# Stepwise mutation of a minibinder against a MucBP domain-containing protein

The target is a MucBP domain-containing protein from Bacilli.

Target sequence: PVTVKYQDSEGNQLAEPTVLSGKVGLPYASEAKEIPGWYVVETPDNASGIFSEEAQEVVYVYERSDAAPVTVKYQDSEG

Starting binder sequence: SESPQERNDREMDEVIELVFAELIEIHLRDGSVTKEDVDRVARRHFREHGVPVKINASFIDTMYAAFEIRIRAVQRAAQ

The two are predicted to dock like this:
Amino acid sequence: PVTVKYQDSEGNQLAEPTVLSGKVGLPYASEAKEIPGWYVVETPDNASGIFSEEAQEVVYVYERSDAAPVTVKYQDSEG
Amino acid sequence: SESPQERNDREMDEVIELVFAELIEIHLRDGSVTKEDVDRVARRHFREHGVPVKINASFIDTMYAAFEIRIRAVQRAAQ
């Protein structure tokens, strides 16, 4: 089987894994999940591959889509 | 009962076996199979069987590689 994981750059799980199964020797294809607030930094080298007798892992790494930090323009605010 | 993912996996295996069966016929007729052949045959079978997996260039490359392994195994069994 192929376990598809969806993680941030620190290895934290962002979504439930998907388990793909198929006959040994047949191709598999995984897909990134759309995760609100996050984007995929790169497709893993084994996003597509061939089922084998050994378990395989496919890991999508995400980063936050956050905008730049908000700049407060009220500089005369009372402290 | 079978989960939605288990059903998709089984249906994918079945469709890919149909793709490979046709590619074997092309190989026997032409002596080889091209990536364009793989793309054309795979897209037709996936469309005809309503398989929801997106076919991208990476998956076509993977199917081609998997087919090369399959055809060599078929040739060895015939000896």

No measurements enter this account: every structure and every effect on binding is a computed prediction.

## Step 1: Ile16Ser

Ile16, in the binder's first helix, rests against target Pro27. Compared with the starting design, the first baseline, Ile16Ser is predicted to give a far better binder.

Ser16 still meets Pro27, while binder Ala66 loses its hold on that proline. The contacts do not explain so large a gain, though a smaller side chain may let the helix sit more comfortably against the target strand. The variant becomes the baseline.

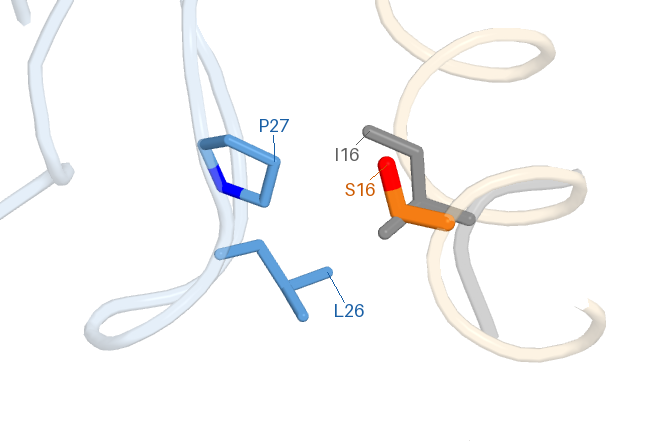
Ile16Ser beside target Leu26 and Pro27, with the old side chain in gray, the new one in orange and target residues in blue. These views use one predicted model apiece and draw its polar contacts as dashes; the text counts only contacts that most of the models share.

## Step 2: Thr62Ala

Thr62, in the binder's third helix, contacts target Pro27, Ser48 and Gly49. In the Thr62Ala mutant, predicted binding is roughly preserved.

Ala62 keeps Ser48 and Gly49 but gives up Pro27, suggesting that threonine's hydroxyl and methyl groups add little here. The baseline retains Thr62.

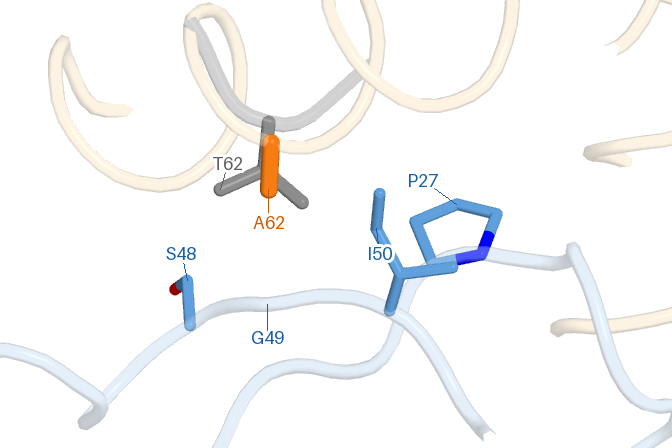
Thr62Ala with target Pro27, Ser48, Gly49 and Ile50.

## Step 3: Asp13Trp/Val53Leu

Binder Asp13, in the first helix, lies against target Gly22 and Leu26 and hydrogen-bonds to the Lys23 backbone. Val53, in a binder loop, grazes target Ala29. Given both mutations, the binder is expected to bind far worse.

The variant cannot be placed reliably on the target. Tryptophan is bulky and cannot accept a hydrogen bond as aspartate does, a plausible cause, although Val53Leu may contribute. Neither is kept.

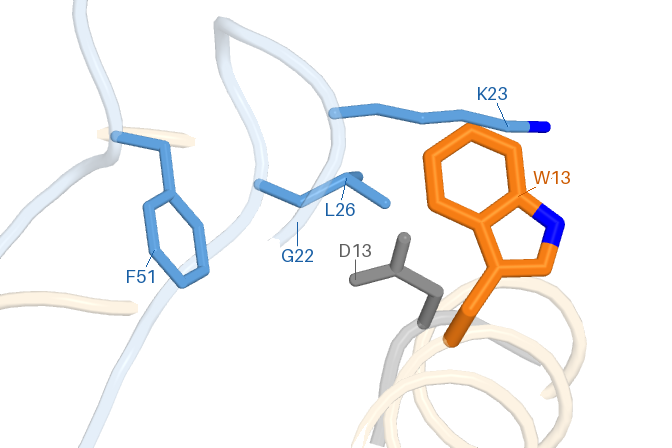
Asp13Trp laid onto the baseline pose, near target Gly22, Lys23, Leu26 and Phe51.

## Step 4: Asp13Glu/Ala66Gly

Binder Asp13 holds the target loop at Lys23, and Ala66, in the third helix, touches target Ile50. When Asp13Glu/Ala66Gly is introduced into the baseline, modelled binding is greatly weakened.

No dependable binding geometry emerges. Glutamate keeps the charge but may overreach the backbone partner, while glycine removes a methyl group and may loosen the helix. The two effects cannot be separated, and the baseline stands.

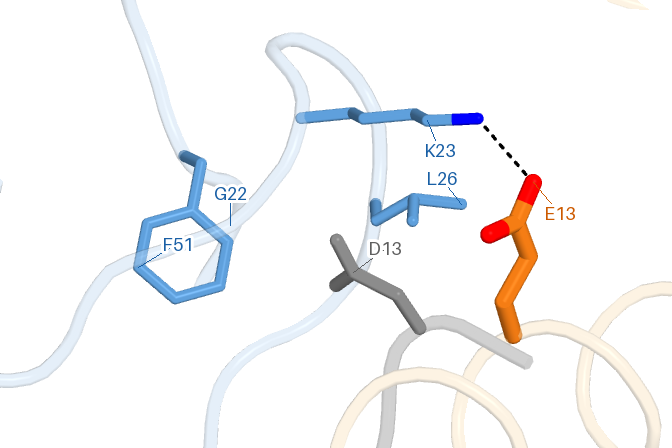
Asp13Glu with target Gly22, Lys23, Leu26 and Phe51.

## Step 5: Asp9Tyr/Ala65Tyr

Binder Asp9, in the first helix, contacts target Leu20 and Ser21 and hydrogen-bonds to the Ser21 backbone. Ala65, in the third helix, only brushes target Ile50. With both tyrosines present, predicted binding appears sharply diminished.

The binder's placement becomes uncertain. Either ring may be too large for its site, and Asp9Tyr also removes a hydrogen-bonding carboxylate. The pair is dropped.

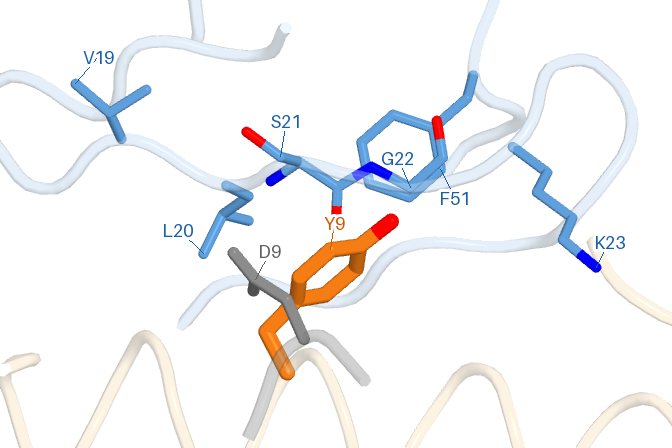
Asp9Tyr superimposed on the baseline pose, near target Val19 through Lys23 and Phe51.

## Step 6: Phe59Arg

Phe59, in the binder's third helix, lies across target Pro27 and Ala29. Predicted affinity for the Phe59Arg variant falls steeply.

The model finds no convincing complex. Proline and alanine offer a nonpolar patch, which probably suits an aromatic ring much better than a flexible, charged side chain. Phe59 stays.

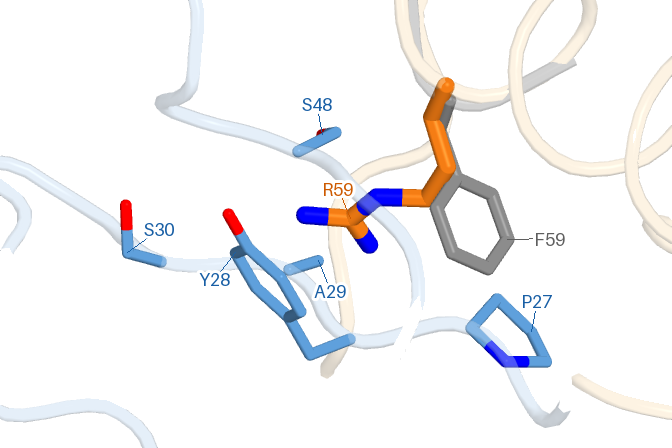
Phe59Arg laid onto the baseline pose, near target Pro27, Tyr28, Ala29, Ser30 and Ser48.

## Step 7: Gln5Val/Met12Val

Both positions lie in the binder's first helix: Gln5 skims target Thr18 through Leu20, and Met12 skims target Pro27 through Ala29. Against the baseline, Gln5Val/Met12Val is predicted to leave a far poorer binder.

The bound arrangement is unresolved, which the loss of such light contacts hardly explains. Valine branches close to the backbone and is a weak helix former, so the helix itself may suffer. Neither mutation is retained.

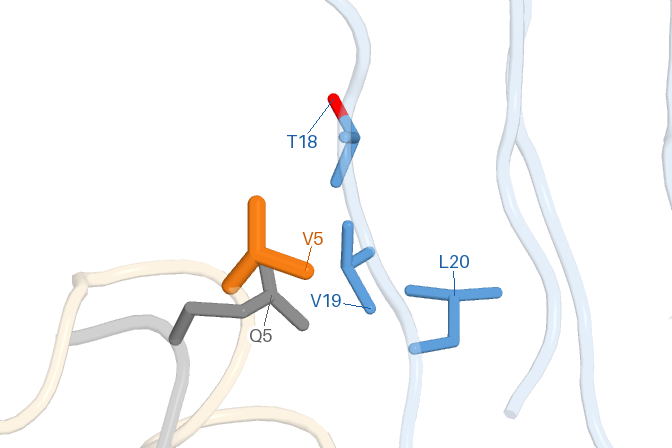
Gln5Val superimposed on the baseline pose, beside target Thr18, Val19 and Leu20.

## Step 8: Asp9Asn/Ser58Thr

Binder Asp9 bonds to the backbone of target Ser21, while Ser58, in the third helix, just reaches target Ser48. In the double mutant, computed binding is greatly diminished.

Asn9 stays against target Leu20 but now hydrogen-bonds to the Val19 backbone and to Ser21, and Thr58 remains marginal. Binder Gln5 and Lys54 gain contacts with target Thr18 and Glu31, respectively. These additions may fail to offset the lost charge, though threonine could also carry a cost. The baseline is unchanged.

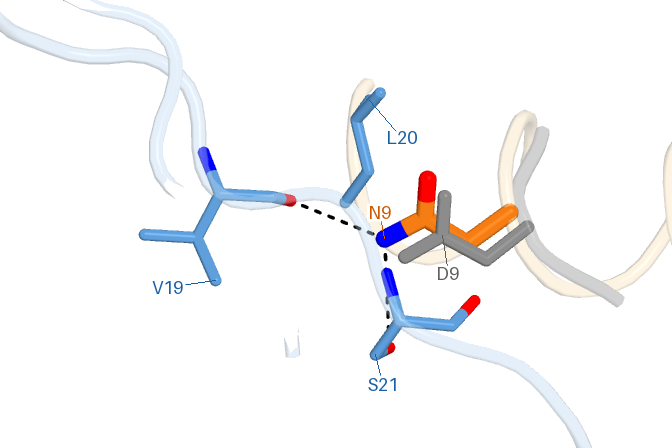
Asp9Asn with target Val19, Leu20 and Ser21.

## Step 9: Phe20Leu/Asn56Asp

Binder Phe20, in the first helix, leans on target Leu26; Asn56, in a binder loop, has no lasting contact with the target. Given Phe20Leu/Asn56Asp, the binder is expected to bind better.

The binder's new Leu20 only grazes Leu26, and Asp56 likewise finds no steady partner. Contact with target Ile50 passes from binder Ala66 to Ile69. Reduced bulk may let the helices settle differently, or the added charge may help, but neither mutation is isolated. Both enter the baseline.

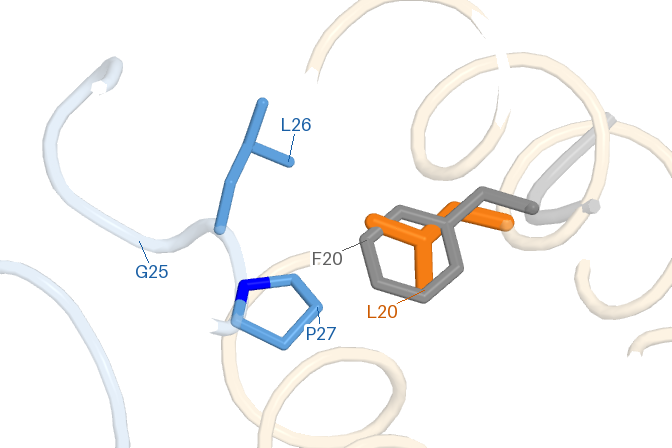
Phe20Leu with target Gly25, Leu26 and Pro27.

## Step 10: Asp9Lys

In the new baseline, Asp9 still contacts target Leu20 and bonds to the Ser21 backbone. When Asp9Lys is introduced, predicted binding is severely weakened.

No well-defined complex results. Lysine is longer, reverses the charge and cannot accept a hydrogen bond, so it probably cannot take over aspartate's role at this loop. Asp9 is retained.

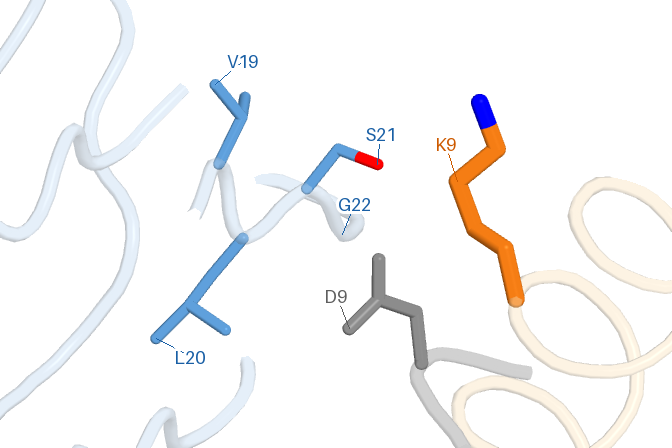
Asp9Lys with target Val19, Leu20, Ser21 and Gly22.

## Step 11: Asp9Asn/Asp13Ala

These two binder aspartates bond to the target backbone at Ser21 and Lys23. In the presence of Asp9Asn/Asp13Ala, modelled binding appears much diminished.

Asn9 preserves the Ser21 backbone bond, but Ala13 loses the Lys23 bond and scarcely reaches target Leu26. Binder Met12 gains contact with target Tyr28 and Ala29. Losing one anchor and both charges probably outweighs that packing, and the variant is set aside.

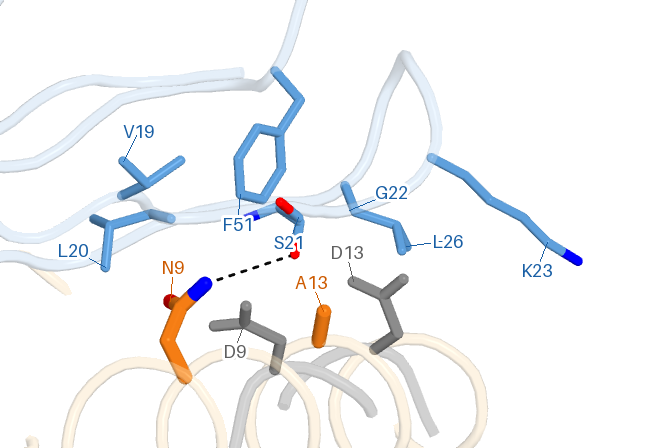
Asp9Asn/Asp13Ala with target Val19 through Lys23, Leu26 and Phe51.

## Step 12: Asp9Arg/Phe59Tyr

Binder Asp9 engages target Leu20 and Ser21, and Phe59 in this baseline rests on target Ala29. Predicted affinity for the Asp9Arg/Phe59Tyr variant drops sharply.

Its position on the target is unclear. Arginine plausibly shares the difficulty of lysine in step 10, although the tyrosine may add to it. Neither is carried forward.

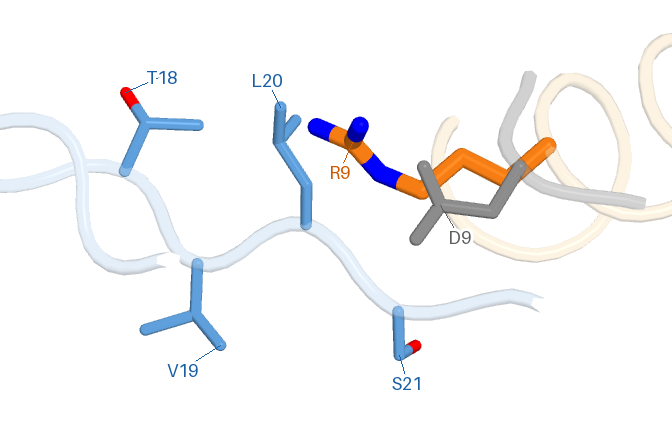
Asp9Arg with target Thr18, Val19, Leu20 and Ser21.

## Step 13: Ser58Gly/Thr62Ala

Binder Ser58 lightly touches target Ser48, and Thr62, a helical turn away, contacts target Pro27, Ser48 and Gly49. Against the baseline, Ser58Gly/Thr62Ala is predicted to make a better binder.

Gly58 remains at the fringe of Ser48, and Ala62 keeps Ser48 and Gly49. Binder Phe59 regains Pro27, and Ala65 replaces Ile69 against target Ile50. Smaller side chains may seat the third helix more closely. Since Thr62Ala alone is about neutral in step 2, the gain may reflect Ser58Gly, the combination or the altered background. Both mutations join the baseline.

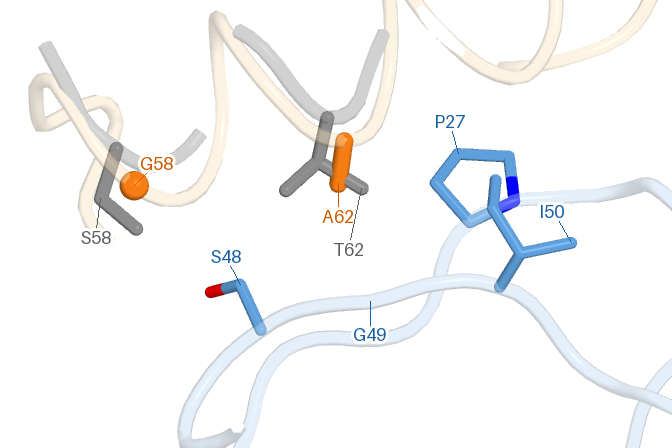
Ser58Gly/Thr62Ala with target Pro27, Ser48, Gly49 and Ile50.

## Step 14: Gln5Phe/Phe59Tyr

Binder Gln5 brushes target Thr18 through Leu20, while Phe59 covers target Pro27 and Ala29. In this mutant, predicted binding is strongly reduced.

Tyr59 keeps the ring's contacts, but Phe5 has no steady partner. Binder Asp9 loses its bond to the target Ser21 backbone and Ala65 leaves target Ile50, while binder Ser16 and Lys54 pick up target Leu26 and Glu31. Either mutation may shift the binder enough to disturb the Asp9 anchor. The baseline stands.

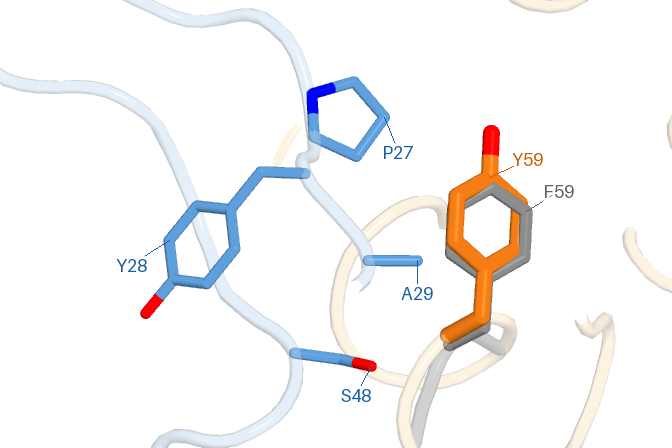
Phe59Tyr with target Pro27, Tyr28, Ala29 and Ser48.

## Step 15: Asp9Glu/Ala66Ser

Binder Asp9 holds target Leu20 and Ser21, and Ala66 now only skirts target Gly25, Pro27 and Ile50. Given Asp9Glu/Ala66Ser, the binder is expected to bind worse.

Glu9 reproduces aspartate's contacts, and binder Ser66 and Gln5 add hydrogen bonds to the target backbone at Gly25 and Val19. The contacts therefore do not explain the loss; glutamate's flexibility or the cost of burying a hydroxyl might. Neither mutation is kept.

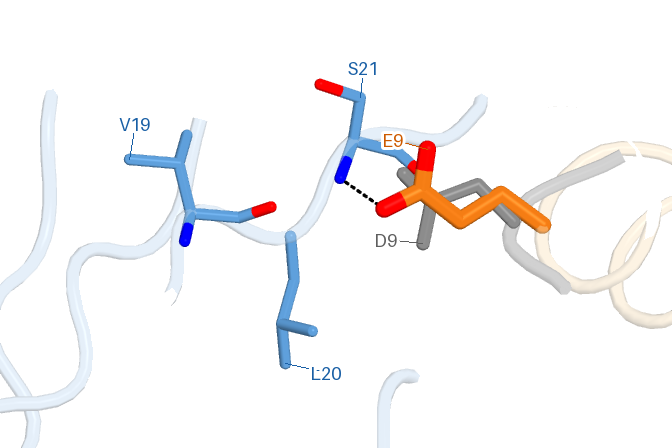
Asp9Glu with target Val19, Leu20 and Ser21.

## Step 16: Asp9Gly

This mutation removes the binder side chain that meets target Leu20 and bonds to the Ser21 backbone. When Asp9Gly is introduced into the baseline, computed binding is greatly weakened.

Gly9 makes only glancing contact with Ser21, although binder Lys54 gains contact with target Glu31. Glycine adds no bulk, so the likely cause is the missing carboxylate, perhaps together with a less stable helix. Asp9 stays.

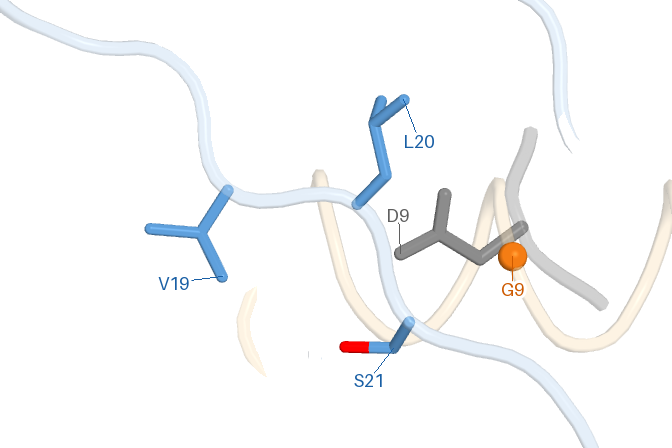
Asp9Gly with target Val19, Leu20 and Ser21.

## The final design and what the target wants

The best-ranked design is the baseline from step 13. It carries Ile16Ser/Phe20Leu/Asn56Asp/Ser58Gly/Thr62Ala and is predicted to bind far better than the start, through a confidently modelled interface.

Final binder sequence: SESPQERNDREMDEVSELVLAELIEIHLRDGSVTKEDVDRVARRHFREHGVPVKIDAGFIDAMYAAFEIRIRAVQRAAQ

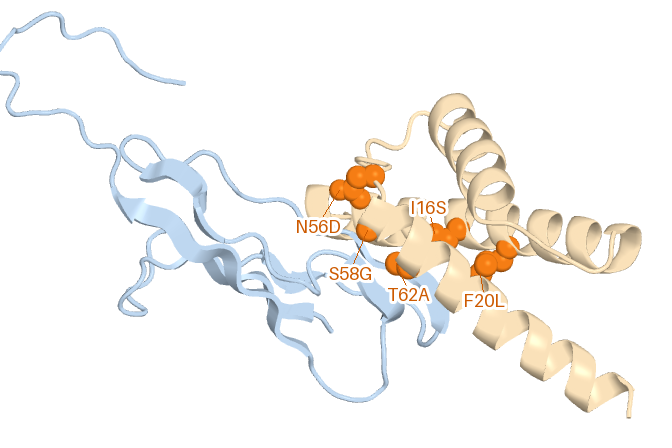
The whole final complex, with the target in pale blue, the binder in pale orange and side chains that differ from the start as orange spheres.

The predictions favor short acidic side chains at binder positions 9 and 13, where aspartates hydrogen-bond to the target backbone at Ser21 and Lys23. The evidence is firmer for Asp9, since Asp13 changes only in pairs. Binder Glu17, never varied, adds a salt bridge to Lys23 in the final model.

Around target Pro27, the predictions favor a small serine at binder position 16 and a nonpolar phenylalanine at 59 that also covers target Ala29, with binder Met63 alongside. Compact residues appear to suit the target strand from Ser48 to Ile50, faced by binder Gly58, Ala62 and Ala65. Binder Leu20 and Asp56 are supported only as a pair.

The predictions argue against replacing either anchoring aspartate, placing a positive charge at 9 or 59, or restoring isoleucine at 16. Paired mutations also counsel caution at binder positions 5, 12, 65 and 66, and with tyrosine at 59. Added contacts alone are a poor guide, since several variants gain them while losing predicted affinity.